Side-chain swaps in a minibinder against an Rrf2 family transcriptional regulator

Target, an Rrf2 family regulator from Planctomycetia (possibly one domain of it): MKLSAKAEYACLAVMALADRHEVDRPVPIREIADAHEIPETFLTQILIRLKGAGLVTSTRGSSGGYRLARDPMSISLGDVLRVIDGDPLLDRPARRSTPSALVRLWERLQASQLDILDRTTIAHLADEERARDWTI

Starting binder, 68 residues: MTKEELFDEFVRRFLEARSEYEARNEVFRVYGEYQKERGVYDVWDLDYDEFQDVYREAKREARRQRRR

Predicted structure:
């Protein structure tokens, strides 16, 4: 599975909200855009879709902005990818015969990818990104 | 507009902008016009993989030109 630029931007936007979740205030769209160099017009389209899926909420007004709708520990990378790219399942042609050992191996690899995506939380990714600045 | 002209325009916008925020939104607008020439009119449908590639390369080039 290849991470699309669209999905990358969406994950980065959600991570920026996760980083600010403890402050418990709406995050202005420009702050999200500046955190990860996301074009604001496109970020608006991402946030509309994330809001429609129940992953973010918005607040109007001069102190308004966006928040995660639930704890970053409860939002998986798989949740974000399904909103942006649809089901993260790999396309598979219908089988016409008993699958070979090689095909069965490929299916196990695909299942492992989905499992990793669904167990990887936005909180974990945000923590790993902050730790990247920690030099050994 | 050719891809080479697109790259040159991105570099010019990075050099002229007052801020990275301004530059980023301006080059995105330019990319939208580039894609309209190719029949893409919806912001959601733009080729974001190509945009990222040109963006990163042009930003690097603009920084190189500033260090002269």
């Amino acid at each position: 599975m290849k991470l699309s630029a669209k999905a990358e931007y969406a994950c980065l936007a959600v991570m920026a909200l996760a980083d600010r979740h403890e402050v418990d205030r709406p995050v202005p769209i420009r702050e999200i855009a500046d955190a990860h160099e996301i074009p604001e017009t496109f970020l608006t389209q991402i946030l509309i879709r994330l809001k429609g899926a129940g992953l973010v909420t918005s607040t109007r007004g001069s102190s308004g902005g966006y928040r995660l709708a639930r704890d970053p520990m409860s939002i998986s990378l798989g949740d974000v990818l399904r909103v942006i790219d649809g089901d993260p399942l790999l396309d598979r042609p219908a089988r016409r015969s008993t699958p070979s050992a090689l095909v069965r191996l490929w299916e196990r690899l695909q299942a492992s990818q989905l499992d990793i995506l669904d167990r990887t939380t936005i909180a974990h990714l945000a923590d790993e990104e902050r730790a990247r600045d920690w030099t050994i | 507009m050719t891809k080479e002209e697109l790259f040159d325009e991105f570099v010019r916008r990075f050099l002229e902008a007052r801020s990275e925020y301004e530059a980023r939104n301006e080059v995105f607008r330019v990319y939208g016009e580039y894609q309209k020439e190719r029949g893409v009119y919806d912001v959601w449908d733009l080729d974001y993989d190509e945009f990222q590639d040109v963006y990163r390369e042009a930003k690097r080039e603009a920084r190189r030109q500033r260090r002269r």

The site on the target included a helix bearing Ala5, Lys6, Glu8 and Tyr9, an acidic stretch with Asp34 and Glu37 leading into Ile38 and Pro39, and a helix running from Glu40 through Phe42 to Arg49. The binder met it with its second helix, its third helix and the loop between them. All structures and binding effects here were computed, not measured. Each candidate was compared with the parent sequence, meaning the best design up to that point, and every swap was in the binder.

Candidate 1. Gln52Glu changed a third-helix residue that had rested on target Ala5 and Tyr9 and hydrogen-bonded to Glu8. The swap was predicted to weaken binding greatly. Glu52 packed against and hydrogen-bonded to target Tyr9, but binder Arg56 lost its salt bridge to target Glu8, and binder Tyr55 its hydrogen bond to target Glu37. A new negative charge near Glu8 was probably unwelcome.

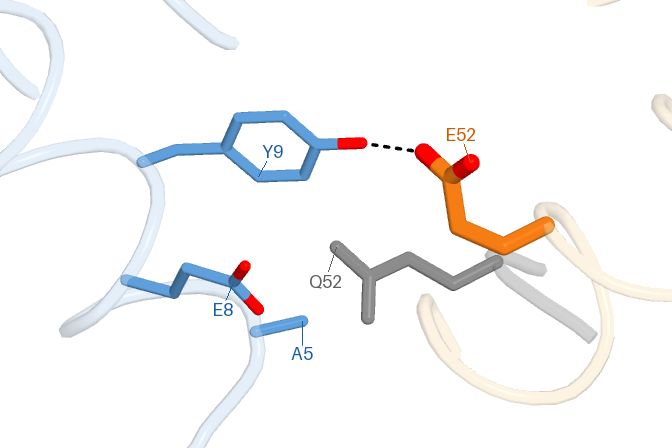
Gln52Glu with target Ala5, Glu8 and Tyr9, showing the old side chain in gray, the new one in orange and the target residues in blue. Each close-up shows one of several predicted models, with close polar atoms joined by dashes; the description keeps to bonds found in a majority of the models.

Candidate 2. Arg24Asn altered the second helix, where the arginine had formed a salt bridge with target Asp34, lain along Glu37, Ile38 and Pro39, and hydrogen-bonded to the Ile38 backbone. This was computed to be highly unfavorable. Asn24 only grazed target Glu37, and the hydrogen bond from binder Tyr55 disappeared. Asparagine was likely too short to cover this target loop.

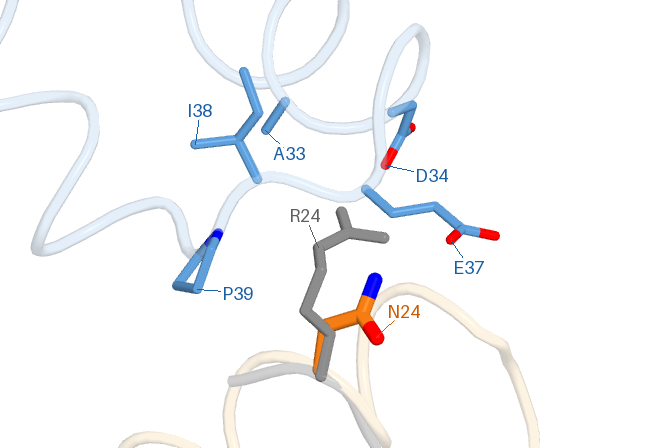
Arg24Asn beside target Asp34, Glu37, Ile38 and Pro39.

Candidate 3. Phe51Leu replaced a third-helix ring that had sat against target Pro39. Binding was predicted to weaken sharply. Leu51 made no lasting contact with the target, and binder Tyr55 again let go of target Glu37. Aromatic faces pack well against proline, and the smaller leucine apparently could not reach it.

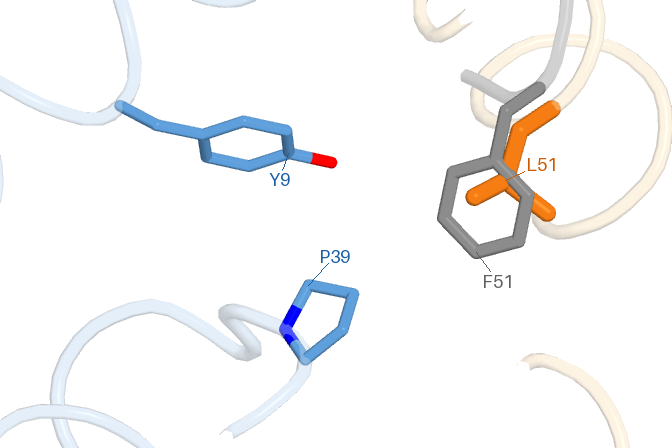
Phe51Leu with target Tyr9 and Pro39.

Candidate 4. Tyr48Asn and Lys59Asn were made together in the third helix. Tyr48 had packed against target Lys6 and Phe42, and Lys59 had paired with target Glu37. The combination was computed to be strongly unfavorable. The binder could not be placed reliably on the target, so no new contacts could be read. Lost packing, the lost charge pair or both may have been responsible.

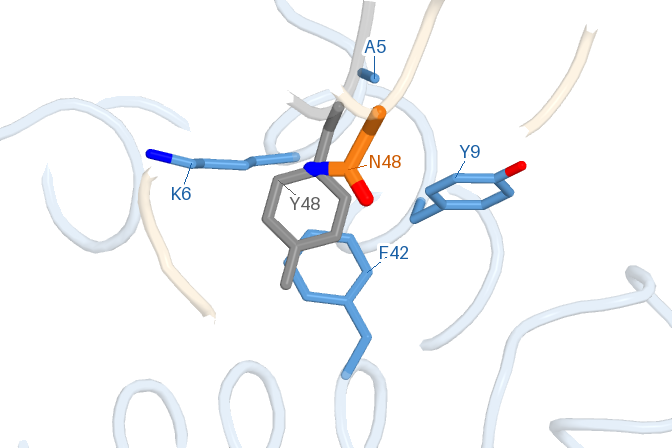
Tyr48Asn with target Ala5, Lys6, Tyr9 and Phe42.

Candidate 5. Arg24Met came with Val43Leu. Arg24 had linked target Asp34 with the Glu37 to Pro39 loop, while Val43, in the binder's loop, had touched target Thr41 and Phe42. Predicted binding was essentially unchanged, and the parent sequence was kept. Met24 still lay along the target loop, without the arginine's polar bonds, and Leu43 met target Thr41 and Gln45. A long, flexible chain may have supplied much of what arginine did, although Leu43 could have masked a cost.

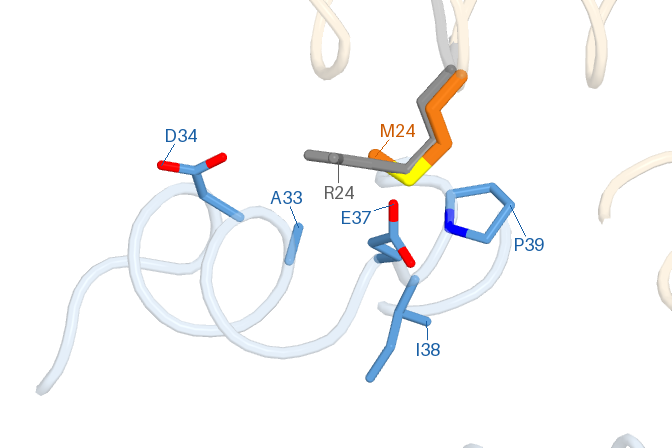
Arg24Met near target Asp34, Glu37, Ile38 and Pro39.

Candidate 6. Arg24Phe put an aromatic ring in place of the binder's partner for target Asp34 and the adjoining loop. It was predicted to weaken binding substantially. Phe24 packed on target Glu37, Ile38 and Pro39 but made no polar bonds. Binder Phe28 also came away from target Thr41 and Phe42, and binder Phe51 from target Pro39. The rigid ring may have disturbed its neighbors while offering Asp34 nothing in return.

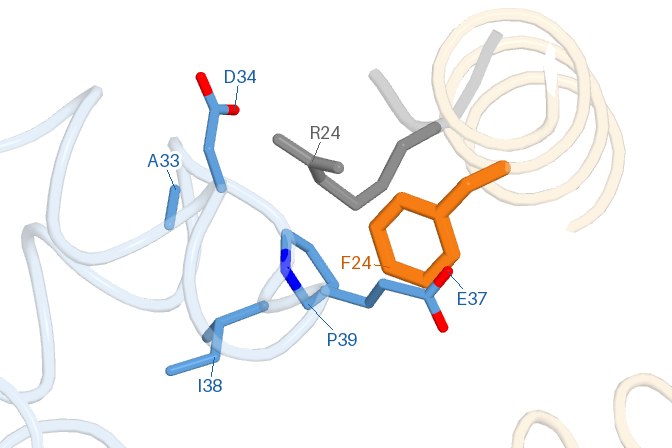
Arg24Phe against target Asp34, Glu37, Ile38 and Pro39.

Candidate 7. Arg24Trp placed a larger ring where arginine had spanned target Asp34 to Pro39. The result was computed to be very unfavorable. Trp24 touched target Asp34 and Glu37 and kept a hydrogen bond to the Ile38 backbone, but the salt bridge and the packing on Ile38 and Pro39 were gone. The bulky indole seemed a poor fit along the loop.

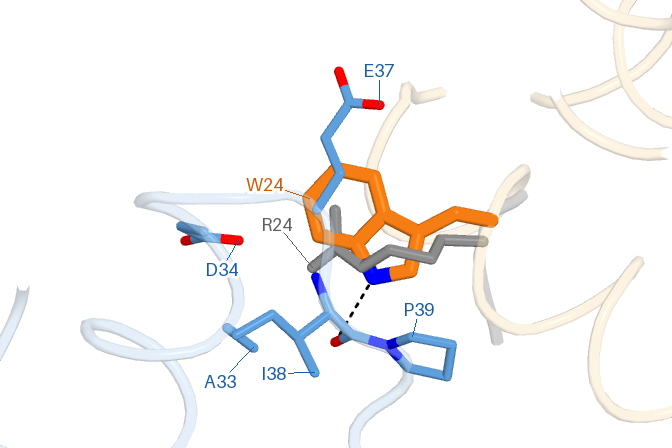
Arg24Trp with target Asp34, Glu37, Ile38 and Pro39.

Candidate 8. Asp49Ala and Lys59Thr changed two third-helix residues, one hydrogen-bonded to the backbone of target Ala5 and the other salt-bridged to target Glu37. Together they were predicted to weaken binding markedly. Ala49 scarcely reached Ala5, Thr59 held no stable contact, and binder Tyr55 lost its bond to Glu37. Leaving that target carboxylate without these partners was a plausible cause, but the swaps were not tested separately.

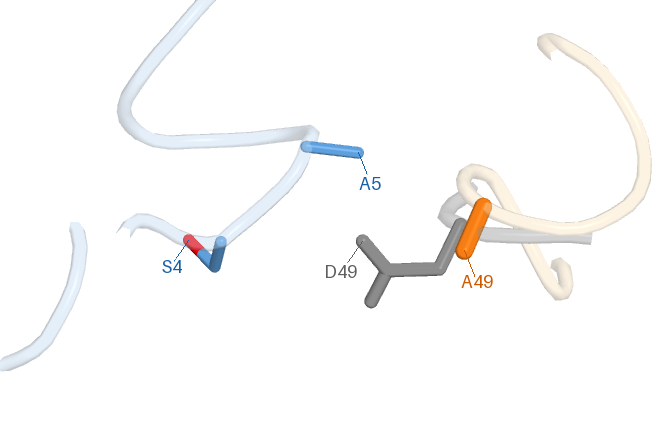
Asp49Ala beside target Ser4 and Ala5.

Candidate 9. Gln52Asn was paired with Lys59Leu. Gln52 had contacted target Ala5, Glu8 and Tyr9, and Lys59 had countered the charge of target Glu37. A large weakening of binding was predicted. Asn52 made only a hydrogen bond to target Tyr9, Leu59 found no regular partner, and binder Asp49 and Tyr55 both lost their hydrogen bonds. The third helix appeared to loosen, through either swap or both.

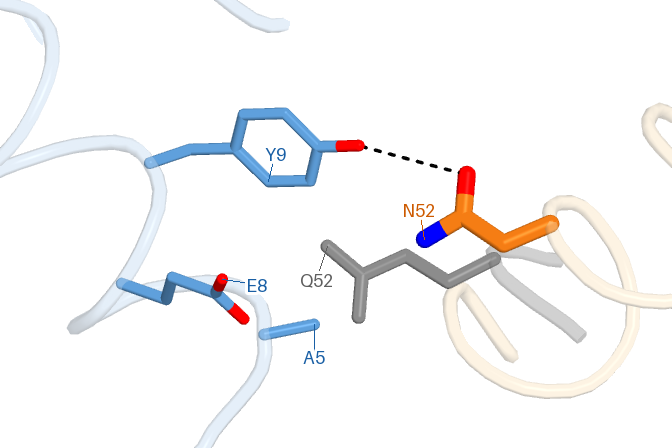
Gln52Asn with target Ala5, Glu8 and Tyr9.

Candidate 10. Trp44Arg changed the binder loop residue that had nestled among target Lys6, Phe42, Gln45, Ile46, Arg49 and Ile84, with a backbone hydrogen bond to Lys6. The swap was computed to be severely unfavorable. No trustworthy arrangement of the complex emerged. Arginine probably could not replace the broad nonpolar ring, and it would have brought positive charge close to target Lys6 and Arg49.

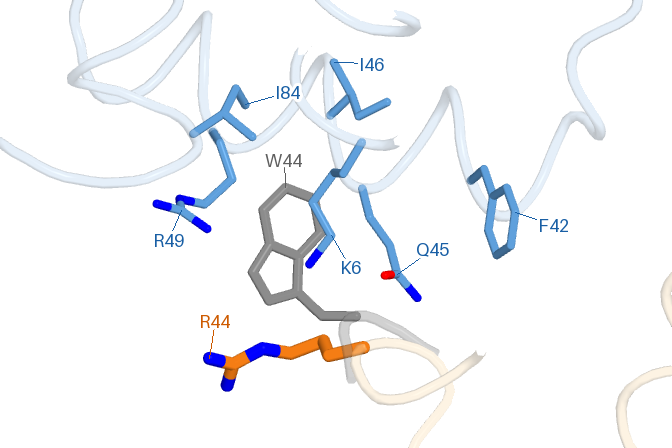
Trp44Arg among target Lys6, Phe42, Gln45, Ile46, Arg49 and Ile84.

Candidate 11. Val43Ile and Phe51Trp enlarged two binder residues, the first touching target Thr41 and Phe42 and the second touching target Pro39. The pair was predicted to strengthen binding, and this candidate became the parent sequence. Ile43 packed on target Thr41 and Gln45. Trp51 kept Pro39 and also reached target Tyr9, with both packing and a hydrogen bond. The indole's size and NH group offered a likely explanation, though the benefit could not be assigned to one swap.

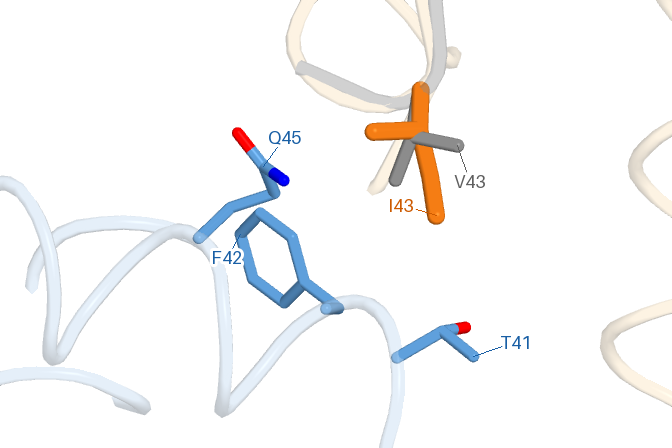
Val43Ile with target Thr41, Phe42 and Gln45.

Candidate 12. Trp44Tyr and Gln52Met were introduced together. Trp44 had filled the target pocket around Phe42, Ile46 and Ile84, and Gln52 had contacted target Ala5, Glu8 and Tyr9. They were computed to be highly unfavorable. Tyr44 kept target Lys6, Phe42 and Arg49 and hydrogen-bonded to the Ile84 backbone, but no longer packed on Gln45, Ile46 or Ile84. Met52 retained its packing without the bond to Glu8. An underfilled pocket was a reasonable suspect, though Met52 may have contributed.

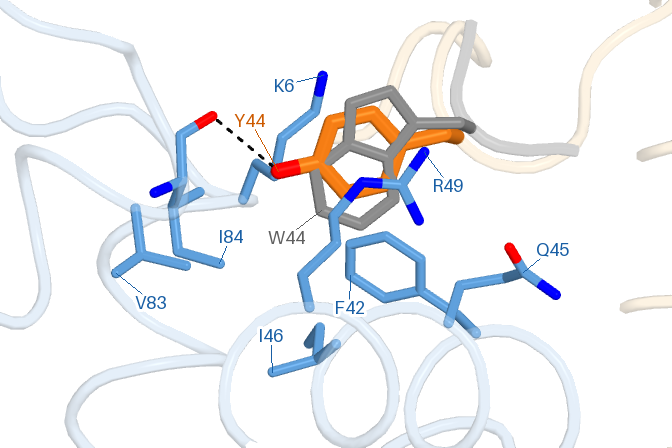
Trp44Tyr among target Lys6, Phe42, Gln45, Ile46, Arg49 and Ile84.

Candidate 13. Arg24Glu reversed the charge of the residue that had paired with target Asp34 and covered the nearby loop. Binding was predicted to weaken greatly. Glu24 sat close to the like charge of target Glu37, while binder Tyr21 lost its packing on target Glu40 and binder Asn25 its bond to the Glu40 backbone. Repulsion from the acidic stretch probably shifted the second helix.

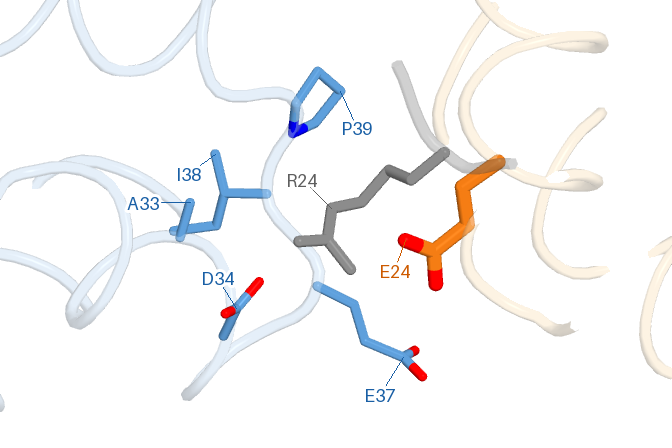
Arg24Glu near target Asp34, Glu37, Ile38 and Pro39.

Candidate 14. Arg24Tyr set a phenol ring where arginine had engaged target Asp34, Glu37, Ile38 and Pro39. It was computed to be about neutral, so the parent sequence kept Arg24. Tyr24 packed on target Ala33 and the whole Glu37 to Pro39 stretch, and hydrogen-bonded to both the side chain and backbone of Asp34. The contrast with phenylalanine suggested that the hydroxyl could stand in for the salt bridge.

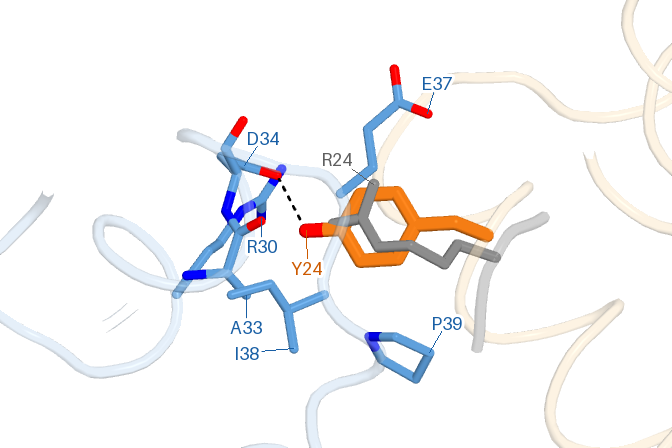
Arg24Tyr with target Ala33, Asp34, Glu37, Ile38 and Pro39.

Candidate 15. Tyr48Leu exchanged a third-helix ring that had leaned on target Lys6 and Phe42 for a branched aliphatic chain. The swap was computed to be favorable and was carried into the parent sequence. Leu48 kept both partners and added target Ala5 and Tyr9, while binder Ile43 gained target Phe42. Binder Trp51 gave up its packing on Tyr9, and binder Gln52 its contacts with target Ala5 and Glu8. A compact nonpolar side chain seemingly fitted well enough to outweigh those losses.

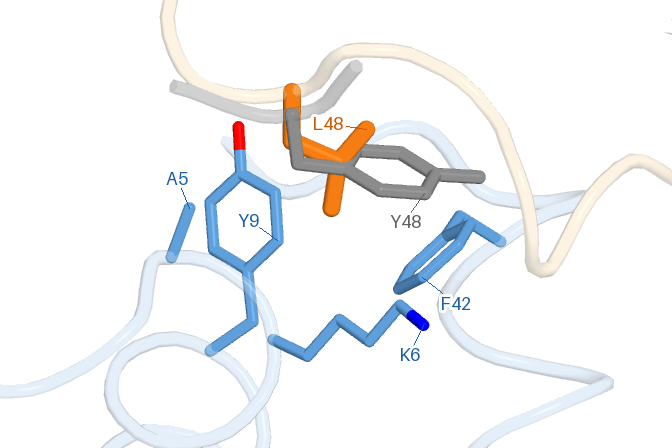
Tyr48Leu among target Ala5, Lys6, Tyr9 and Phe42.

Candidate 16. Asp49Trp changed a binder residue that by then only brushed target Lys2 and Ala5. It was predicted to leave binding much as it was, and was not adopted. Trp49 packed against target Ser4 and Ala5. The position probably lay at the rim of the interface, where added contact counted for little.

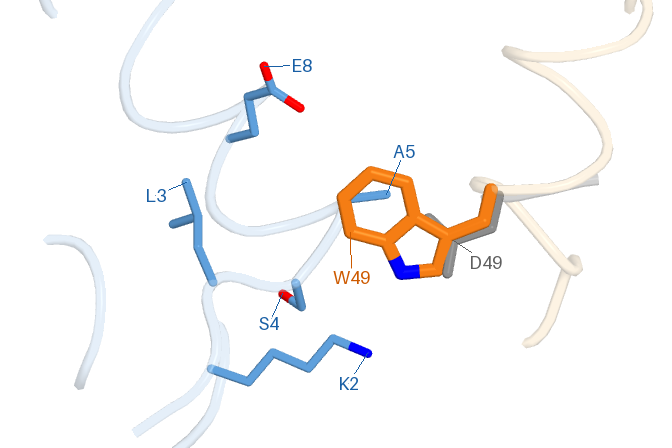
Asp49Trp beside target Lys2, Ser4 and Ala5.

Candidate 17. Leu48His replaced the leucine lying among target Ala5, Lys6, Tyr9 and Phe42. This was predicted to weaken binding considerably. His48 touched only target Phe42. The flat, polar imidazole was likely a poor match for a surface formed largely by carbon atoms.

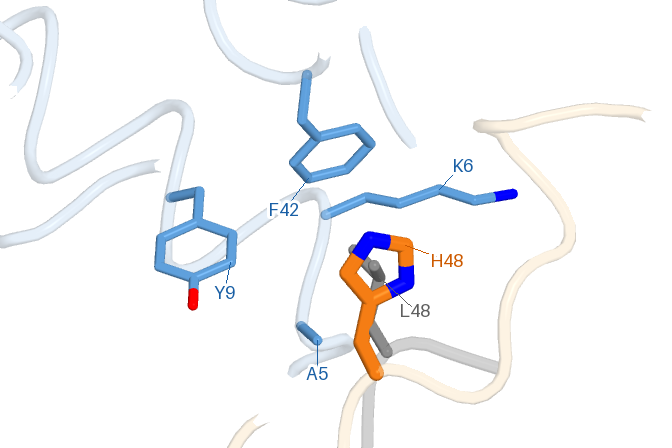
Leu48His with target Ala5, Lys6, Tyr9 and Phe42.

Candidate 18. Phe28His altered a second-helix residue that had packed on target Pro39 and Phe42. The change was computed to be strongly unfavorable. His28 stayed against Pro39 but lost Phe42. A smaller, more polar ring apparently could not bridge these nonpolar target residues.

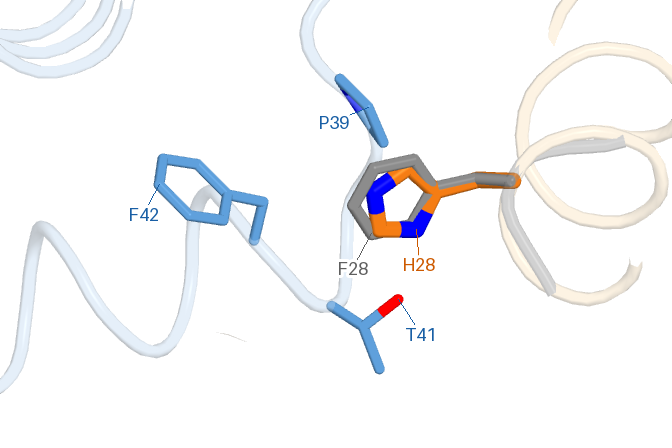
Phe28His with target Pro39, Thr41 and Phe42.

Candidate 19. Leu48Arg put a long, charged side chain where leucine had contacted target Ala5, Lys6, Tyr9 and Phe42. It was predicted to weaken binding sharply. Arg48 formed a salt bridge with target Glu8 but kept only Ala5 of the former partners, and binder Trp44 lost its backbone hydrogen bond to target Lys6. The new charge pair seemingly did not repay the lost packing.

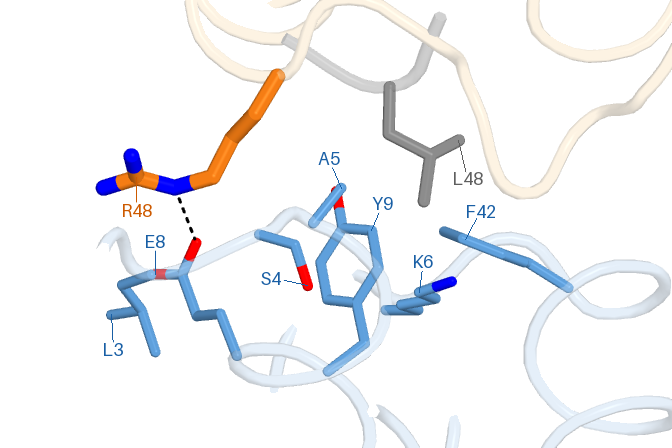
Leu48Arg with target Ala5, Lys6, Glu8, Tyr9 and Phe42.

The best design was candidate 15, carrying Val43Ile, Tyr48Leu and Phe51Trp: MTKEELFDEFVRRFLEARSEYEARNEVFRVYGEYQKERGVYDIWDLDLDEWQDVYREAKREARRQRRR

It was predicted to bind far more strongly than the starting binder, and its interface was modelled with confidence.

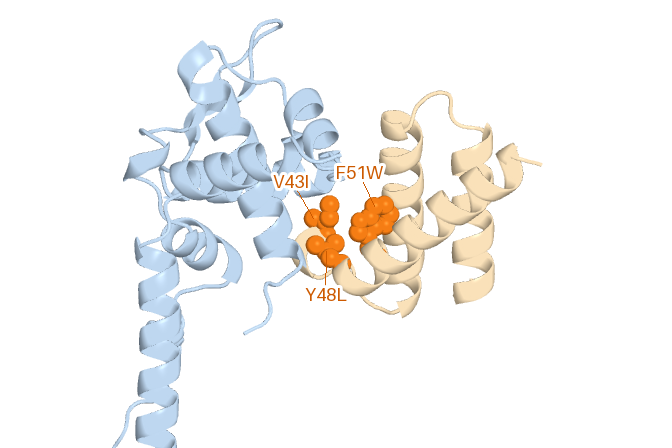
The whole final complex, with the target in pale blue, the binder in pale orange and the side chains that differ from the start as orange spheres.

Against this target, the predictions favored a nonpolar core around target Phe42 and Pro39. That meant binder Trp44 in the pocket lined by target Ile46 and Ile84, a compact hydrophobic residue such as leucine at binder position 48, and phenylalanine at position 28. Position 51 needed a large aromatic ring to reach target Pro39, and tryptophan there was favored in combination with isoleucine at position 43.

Along the target's acidic stretch, the predictions favored a binder residue 24 that both covered Glu37 to Pro39 and bonded to Asp34, as arginine and tyrosine did. Methionine was tolerated alongside Leu43. Binder Tyr55 and Lys59 appeared worth keeping as partners for target Glu37, though neither was swapped alone. Glutamine remained the preferred residue at binder position 52, next to target Tyr9, while position 49 gained nothing from extra bulk.

The predictions argued against glutamate at binder positions 24 and 52, near the target's carboxylates, and against asparagine, phenylalanine or tryptophan at 24. They also disfavored a smaller side chain at 51 and polar or charged replacements at 28, 44 and 48, even when one offered a new salt bridge.